# Reshaping a nanobody interface on CutA

The nanobody covers a patch of the divalent-cation tolerance protein CutA from Armatimonadota where strands, loops and helices meet. This surface mixes acidic side chains with exposed aromatic rings. Every structure and outcome here comes from computational prediction, with no measurement of binding behind it.

Target sequence: MLALYYLTFSQPDQAQAVAHDLLREKVAVCTNWFPITCAYLWEGAVQQESETVLIVKARAGVREQIEAIARRHIDYTHFVGEIPLASVNADFAGWLTRELGG

Starting nanobody: QVQLVESVGGLVQPGDSLRLSCAASGPTSEIKSTAWFRQVPGKEREFVSHISRRGIISYADSVEGRFTISRDSAKRTVYLQMNTLAPEDTAAYYCAAAFEKFPHWRRPKFYKSWGQGTLVTVSS

Co-folded model of the target and the binder:
Amino acid sequence: MLALYYLTFSQPDQAQAVAHDLLREKVAVCTNWFPITCAYLWEGAVQQESETVLIVKARAGVREQIEAIARRHIDYTHFVGEIPLASVNADFAGWLTRELGG
Amino acid sequence: QVQLVESVGGLVQPGDSLRLSCAASGPTSEIKSTAWFRQVPGKEREFVSHISRRGIISYADSVEGRFTISRDSAKRTVYLQMNTLAPEDTAAYYCAAAFEKFPHWRRPKFYKSWGQGTLVTVSS
Repeated sequence: MLALYYLTFSQPDQAQAVAHDLLREKVAVCTNWFPITCAYLWEGAVQQESETVLIVKARAGVREQIEAIARRHIDYTHFVGEIPLASVNADFAGWLTRELGG
Repeated sequence: QVQLVESVGGLVQPGDSLRLSCAASGPTSEIKSTAWFRQVPGKEREFVSHISRRGIISYADSVEGRFTISRDSAKRTVYLQMNTLAPEDTAAYYCAAAFEKFPHWRRPKFYKSWGQGTLVTVSS
């Protein structure tokens, strides 16, 4: 059972540091990050900021572990979400499972 | 009400060091982070440095390597050590406290308590 995880960070070096930790600790096999524009409400007014999204490809059920690793690098409120995958192409799923130990 | 008081700044020469302090009083347990901003007359406040409640620190690119933010929790005081000062560091320095954990700590609008500001002048 595989999932994507969607994480937001205020800066790209934070996303990179978390991605490195996730790979080193074999929580994830593959990560991607990219800049985004984020619009959000603050005290009733629309704000807009640059942020970085980190996508993590891993087993389902590890959201709390991923969040704990992110908290080593940041101390602000951010989004950490699990997106369960209905299906994944077999070659990728096999590789991910072998790298994460079964 | 959290109140913040900056130490007295000063007039210094290029290359000198100066340490600012920001003493907090009132319900300081509600503070989630503290930051330093600076302002040159006629310009907007500029982010300088930030320290979160857990001690995660960030700096503006223009001061990284020269300035150091730190905290003494027993004294409820945050410090800014400013080394290798240059004329472009001349500004009014403000400390500010936030009461929510935001990803956008560089924006002044997210800080609800502010000190009165202290002038640092680096002679040319």

Numbering runs sequentially along each chain and follows no antibody scheme. Of the nanobody's three binding loops, CDR2 sits against the target's Asp75, while CDR3 spreads across the target's Ser10, Tyr40, Trp42, Glu49, Glu51 and Tyr76. Each step alters the working design, meaning the best one so far.

## Step 1: Arg54→Leu + Ile56→Thr

In CDR2, Arg54 forms a salt bridge with CutA's Asp75 and hydrogen-bonds to the target backbone at Arg71 and Ile74. Ile56 rests against CutA's His73, Ile74 and Asp75. When both changes are introduced, predicted binding declines, so the starting design stays. Leu54 keeps only nonpolar contact with Asp75, and Thr56 hardly reaches the surface. Either loss could matter.

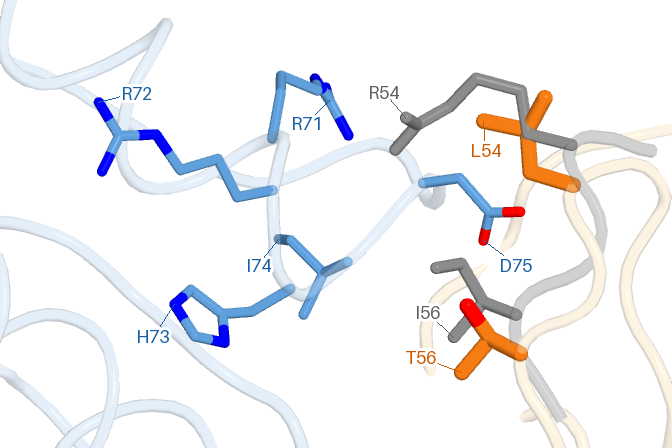
Arg54→Leu + Ile56→Thr beside CutA's Arg71 through Asp75, with old side chains gray, new ones orange and target residues blue. The close-ups each come from a single predicted structure, whose polar contacts are dashed; some don't hold up in repeat predictions, and the text doesn't count them.

## Step 2: Ser52→Arg + Pro103→Ile + Phe110→Pro

Ser52 in CDR2 hydrogen-bonds to CutA's Asp75. In CDR3, Pro103 meets the target's Ser10 and Tyr76, and Phe110 its Tyr40 and Trp42. For this trio, the computed verdict is strongly unfavorable, and it is discarded. The variant cannot be placed reliably on CutA, so contacts cannot explain the result.

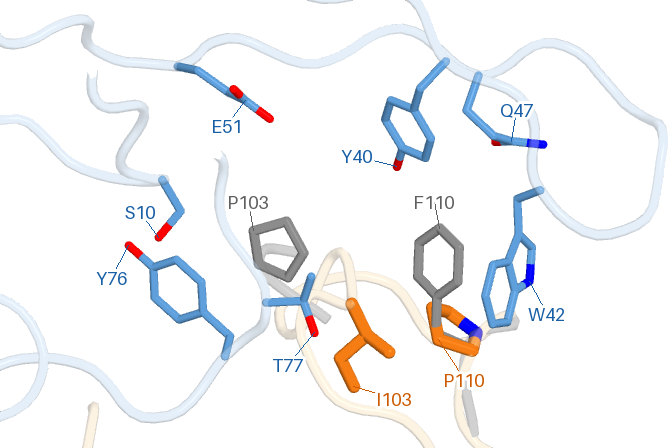
Pro103→Ile + Phe110→Pro, laid onto the earlier design's pose, near CutA's Ser10, Tyr40, Trp42 and Tyr76.

## Step 3: Trp105→Tyr

Trp105 in CDR3 lies against CutA's Ser10, Gln11 and Tyr76. With tyrosine in place, predicted binding rises, and the change is kept. Tyr105 still touches Tyr76 and adds a hydrogen bond to the target's Gln14, while the binder's Arg106 settles against Gln11. A smaller ring tipped with a hydroxyl probably suits this polar edge better.

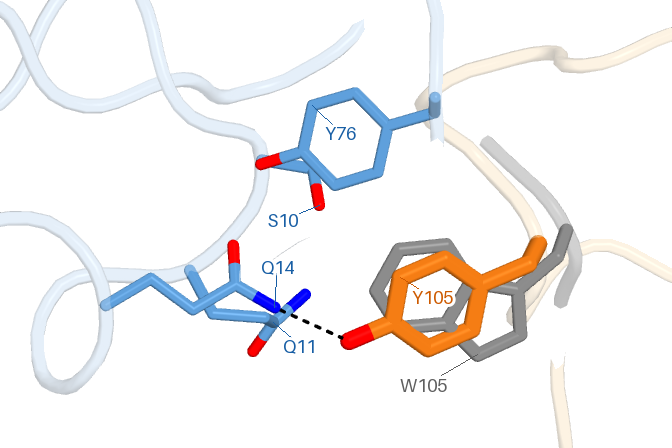
Trp105→Tyr among CutA's Ser10, Gln11, Gln14 and Tyr76.

## Step 4: Lys32→Tyr + Pro103→Arg

Lys32 in CDR1 has no lasting target contact. Pro103 touches CutA's Tyr76, and its backbone hydrogen-bonds to Ser10. The pair appears to impair modelled binding and is dropped. Tyr32 stays off the interface, while Arg103 gains a salt bridge to the target's Glu51. The binder's Lys101, however, no longer fits closely against Asp75, which may offset that gain.

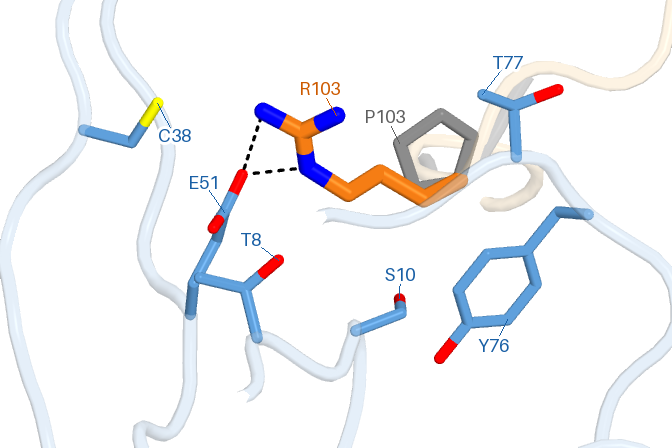
Pro103→Arg near CutA's Ser10, Glu51 and Tyr76.

## Step 5: Lys101→Arg + Phe110→Tyr

Lys101 in CDR3 pairs with CutA's Asp75 and bonds backbone to backbone with Thr77. Phe110 leans on the target's Trp42. By the model's reckoning, this variant is a stronger binder, and it becomes the working design. Arg101 preserves both links, Tyr110 hydrogen-bonds to CutA's Tyr40 and Glu49, and the binder's Lys109 gains a salt bridge to Glu49. The added hydroxyl is a plausible cause, though neither change is tested alone.

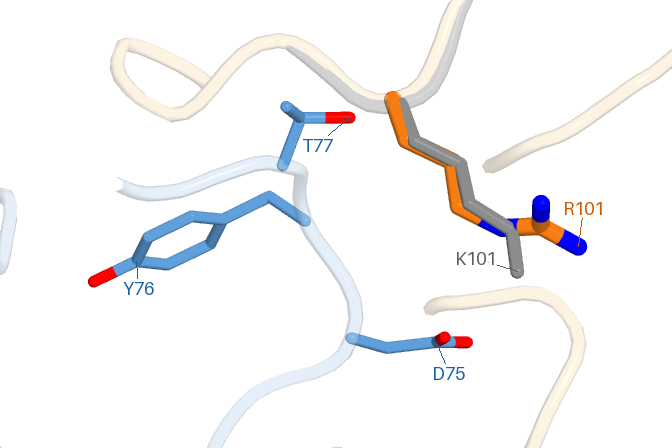
Lys101→Arg beside CutA's Asp75, Tyr76 and Thr77.

## Step 6: Thr28→Gly + Pro103→Arg

Thr28 in CDR1 makes no consistent contact, and Pro103 still meets CutA's Ser10 and Tyr76. When these changes enter the working design, predicted binding declines, and neither is kept. Gly28 stays clear of the target. Arg103 again pairs with CutA's Glu51, but the binder's Lys109 and Tyr110 lose their bonds to Glu49, suggesting that arginine unsettles the rest of the loop.

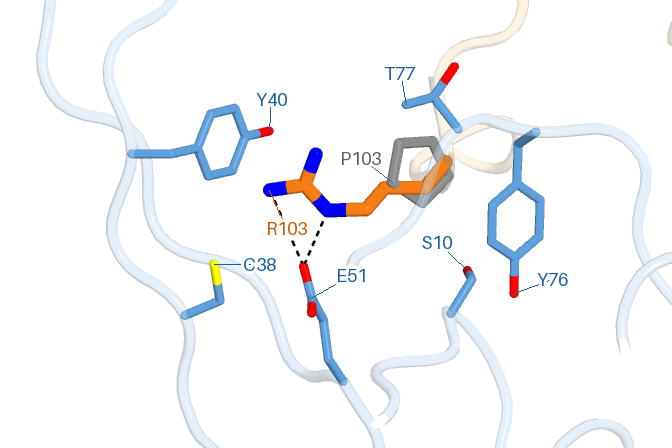
Pro103→Arg near CutA's Tyr40, Glu51 and Tyr76.

## Step 7: Thr34→Ile + Pro103→Arg + His104→Phe

Thr34 in CDR1 is off the interface. Pro103 rests on CutA's Tyr76, and its neighbor His104 lies against the target's Tyr40, Glu49 and Glu51, hydrogen-bonding to the last. Here the computed verdict is unfavorable, and the working design stands. Phe104 reaches CutA's Cys38 but cannot form that hydrogen bond. Arg103's bridge to Glu51 again comes with lost contacts at Glu49, so both CDR3 changes may contribute.

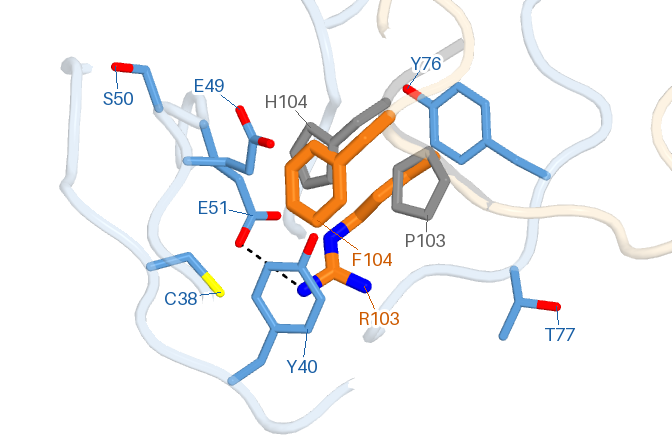
His104→Phe + Pro103→Arg near CutA's Cys38, Tyr40, Glu49 and Glu51.

## Step 8: Arg54→His + His104→Tyr + Arg106→Leu

Arg54 pairs with CutA's Asp75, His104 bonds to its Glu51, and Arg106 in CDR3 touches its Gln11. With all three replaced, predicted binding falls, and the set is dropped. Tyr104 and Leu106 keep their predecessors' contacts. His54 hydrogen-bonds to Asp75 but gives up the salt bridge and the bonds to the target backbone, making it the likeliest cause.

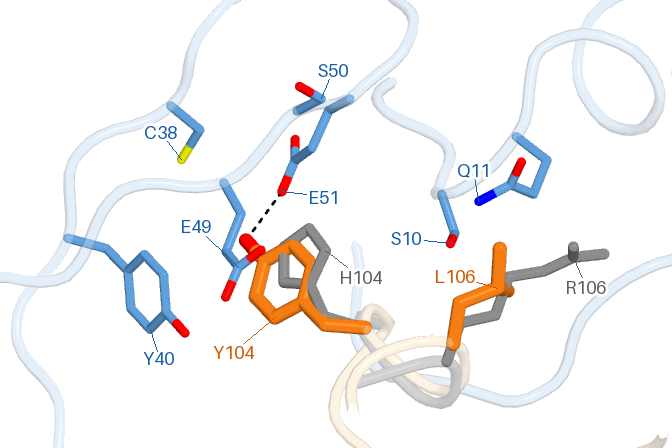
His104→Tyr + Arg106→Leu near CutA's Gln11, Tyr40, Glu49 and Glu51.

## Step 9: Arg101→His

Arg101 lies along CutA's Asp75, Tyr76 and Thr77, forming a salt bridge with the aspartate. Histidine appears to impair modelled binding, so arginine stays. His101 retains the Tyr76 and Thr77 contacts and bonds to Asp75's backbone, but the salt bridge disappears. Because this change stands alone, it offers good evidence that a long, positive side chain is preferred here.

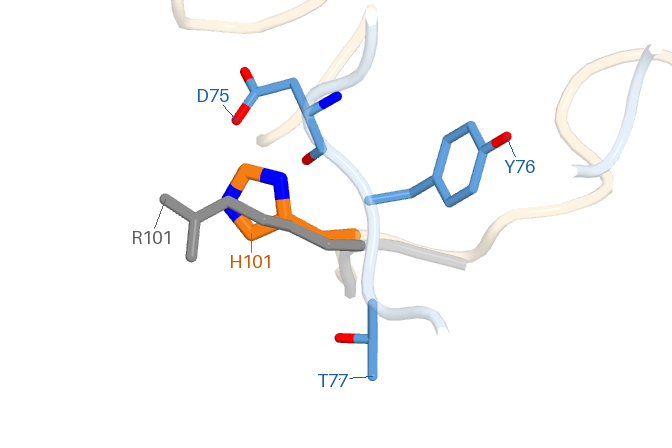
Arg101→His beside CutA's Asp75, Tyr76 and Thr77.

## Step 10: Arg54→Trp + Arg106→Gln + Tyr110→Trp

Arg54 holds CutA's Asp75, Arg106 touches its Gln11, and Tyr110 bonds to its Tyr40 and Glu49. By the model's reckoning, this variant is a far weaker binder, and it is set aside. Trp54 and Trp110 rest on the target's Asp75 and Trp42 respectively, with no polar bonds, and Gln106 only grazes Gln11. Aromatic bulk seems a poor substitute for charge pairing and hydrogen bonds.

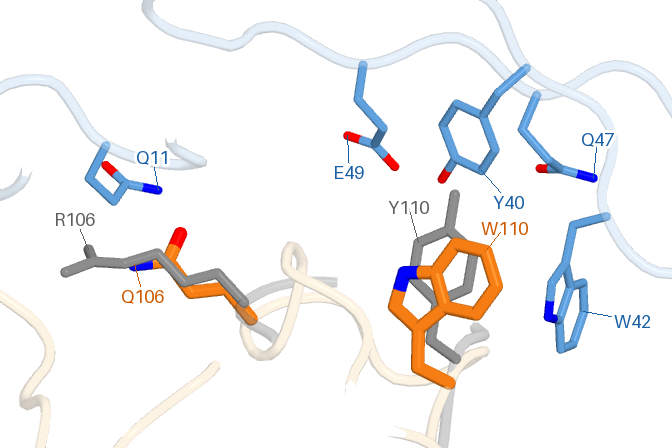
Tyr110→Trp + Arg106→Gln near CutA's Gln11, Tyr40, Trp42 and Glu49.

## Step 11: Ser58→Asp + Ala98→Ile + Pro103→Ile

Neither Ser58 in CDR2 nor Ala98 in CDR3 touches CutA consistently, and Pro103 meets the target's Ser10 and Tyr76. When these changes are introduced, predicted binding improves, and all three are carried forward.

Ile103 keeps proline's contacts and extends to CutA's Thr8, Phe9 and Glu51. Ile98 remains off the interface, and Asp58 sits near the target's similarly charged Asp13. Fuller packing at 103 is the likeliest benefit, although it is not isolated. The same isoleucine appears in step 2, which suggests that its companions cause the loss there.

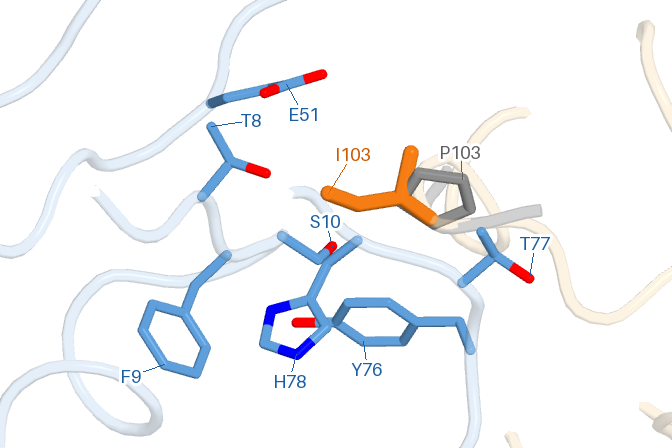
Pro103→Ile among CutA's Thr8, Phe9, Ser10, Glu51 and Tyr76.

## Step 12: Asp58→Leu + Ile103→Ser

Asp58 lies near CutA's Asp13, while Ile103 fills the space by the target's Thr8, Phe9 and Glu51. For this pair, the computed verdict is strongly unfavorable, and neither is kept. Leu58 merely brushes CutA's Gln14 and His73, and Ser103 retains only the Ser10 bond and Tyr76 contact. Lost packing probably outweighs any relief from charge repulsion.

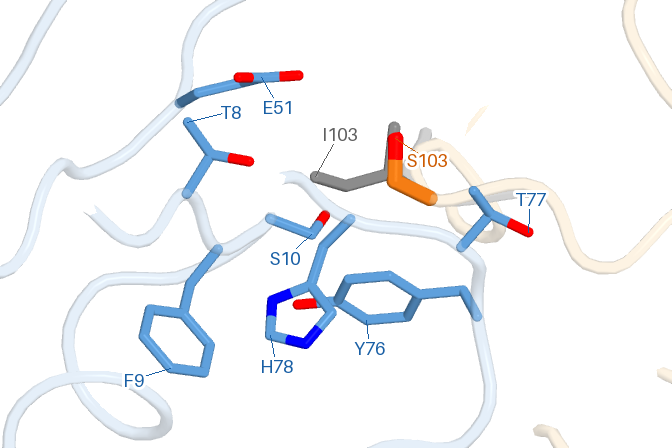
Ile103→Ser among CutA's Thr8, Phe9, Ser10 and Tyr76.

## Step 13: Arg101→Thr + Phe102→Leu

Arg101 ties CDR3 to CutA's Asp75 and Thr77, and Phe102 lies against the target's Tyr40 and Trp42. With both replaced, predicted binding falls sharply, and the working design stands. Thr101 touches only CutA's Tyr76, and Leu102 only Trp42. The binder's Arg54 also loses its salt bridge to Asp75, so the damage seems to spread into CDR2.

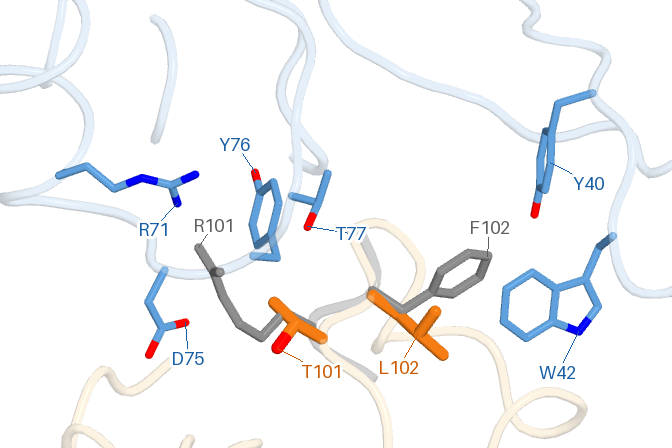
Arg101→Thr + Phe102→Leu near CutA's Tyr40, Trp42, Asp75 and Tyr76.

## Step 14: Asp58→Ala + Glu100→Leu + Ile103→Ser

Asp58 neighbors CutA's Asp13, Glu100 in CDR3 skims its Trp42, and Ile103 nestles against its Thr8 and Phe9. The combination appears to impair modelled binding severely and is discarded. Ala58 makes no stable contact, Leu100 still only skims Trp42, and Ser103 sheds the same packing as in step 12. Two large losses with different companions point toward the serine.

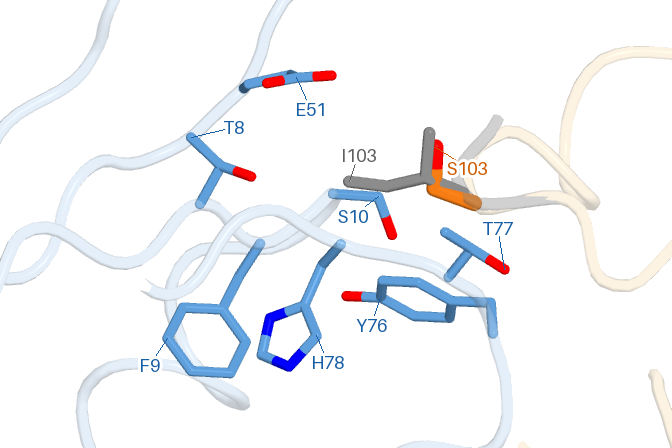
Ile103→Ser beside CutA's Thr8, Phe9, Glu51 and Tyr76.

## Step 15: Phe102→Leu + Tyr105→Arg

Phe102 spans CutA's Tyr40 and Trp42, while Tyr105 touches its Ser10 and Tyr76 and bonds to its Gln14. By the model's reckoning, this variant binds far more weakly, and it is dropped. Leu102 loses Tyr40, and Arg105 loses Ser10 and Gln14. Arg105 pairs with the target's Asp75, but the binder's Arg54 loses its own bridge there, perhaps through competition.

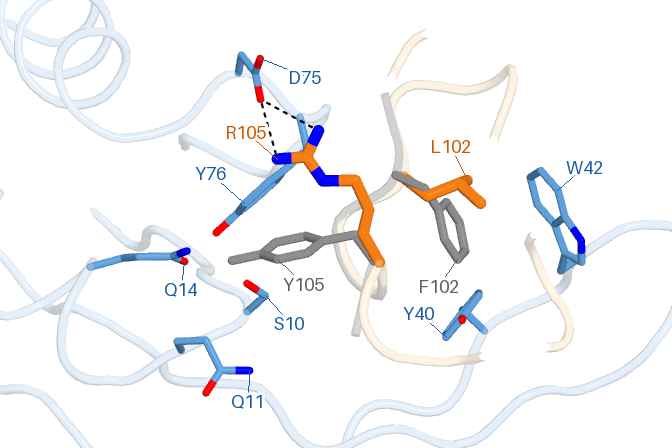
Tyr105→Arg + Phe102→Leu near CutA's Gln14, Tyr40, Trp42 and Asp75.

## Step 16: Arg54→Leu + Ile103→Tyr + His104→Tyr

Arg54 grips CutA's Asp75, Ile103 sits by its Thr8 and Phe9, and His104 bonds to its Glu51. When these changes are introduced, predicted binding declines steeply, and none is kept. Tyr104 preserves histidine's contacts, and Tyr103 adds hydrogen bonds around the target's Thr8 and Glu51. Yet Leu54 forfeits arginine's polar bonds, and the binder's Arg101 loses CutA's Tyr76 and Thr77. Those losses probably outweigh the new bonds.

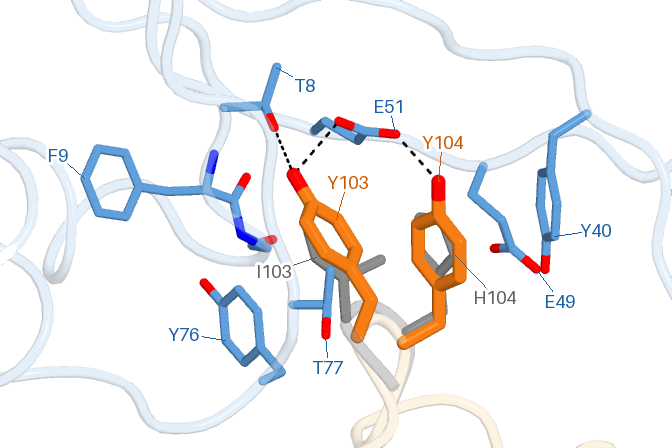
Ile103→Tyr + His104→Tyr near CutA's Thr8, Phe9, Tyr40 and Glu51.

## The resulting design

The best design is the one from step 11, predicted to bind far better than the start and with a confidently modelled interface. It carries Ser58→Asp + Ala98→Ile + Lys101→Arg + Pro103→Ile + Trp105→Tyr + Phe110→Tyr.

Final sequence: QVQLVESVGGLVQPGDSLRLSCAASGPTSEIKSTAWFRQVPGKEREFVSHISRRGIIDYADSVEGRFTISRDSAKRTVYLQMNTLAPEDTAAYYCAAIFERFIHYRRPKYYKSWGQGTLVTVSS

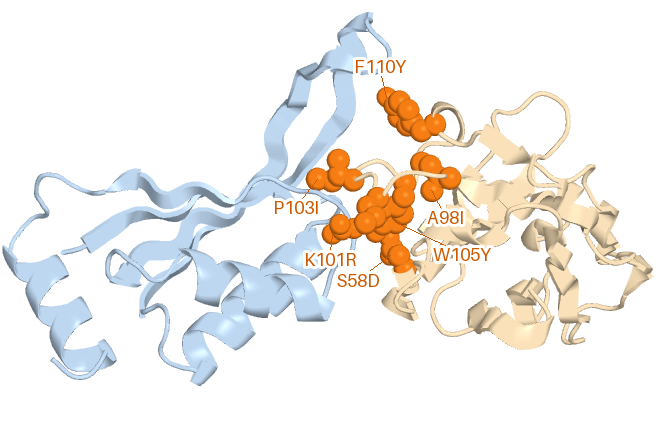
The final complex, with CutA pale blue, the nanobody pale orange and side chains that differ from the start as orange spheres.

## What CutA wants from a binder

The predictions favor a polar grip on the target's Asp75, supplied by the binder's Ser52, Arg54 and Arg101, with the backbone at 101 bonded to CutA's Thr77. Along CDR3, they favor an aromatic ring at 102 against the target's Tyr40 and Trp42, a branched hydrophobic side chain at 103, and a hydrogen-bonding partner for its Glu51, such as histidine, at 104. Tyrosines suit 105 and 110, where the rings pack and the hydroxyls reach CutA's Gln14, Tyr40 and Glu49.

The predictions disfavor variants that give up arginine at 54 or 101, shrink 102 to leucine, or put serine, arginine or tyrosine at 103. Only positions 101 and 105 are tested singly, so the other preferences are less certain, and Asp58 and Ile98 may simply be passengers. Above all, the modelled outcomes argue against gaining a new bond at the expense of the network already around the target's Asp75 and Glu49.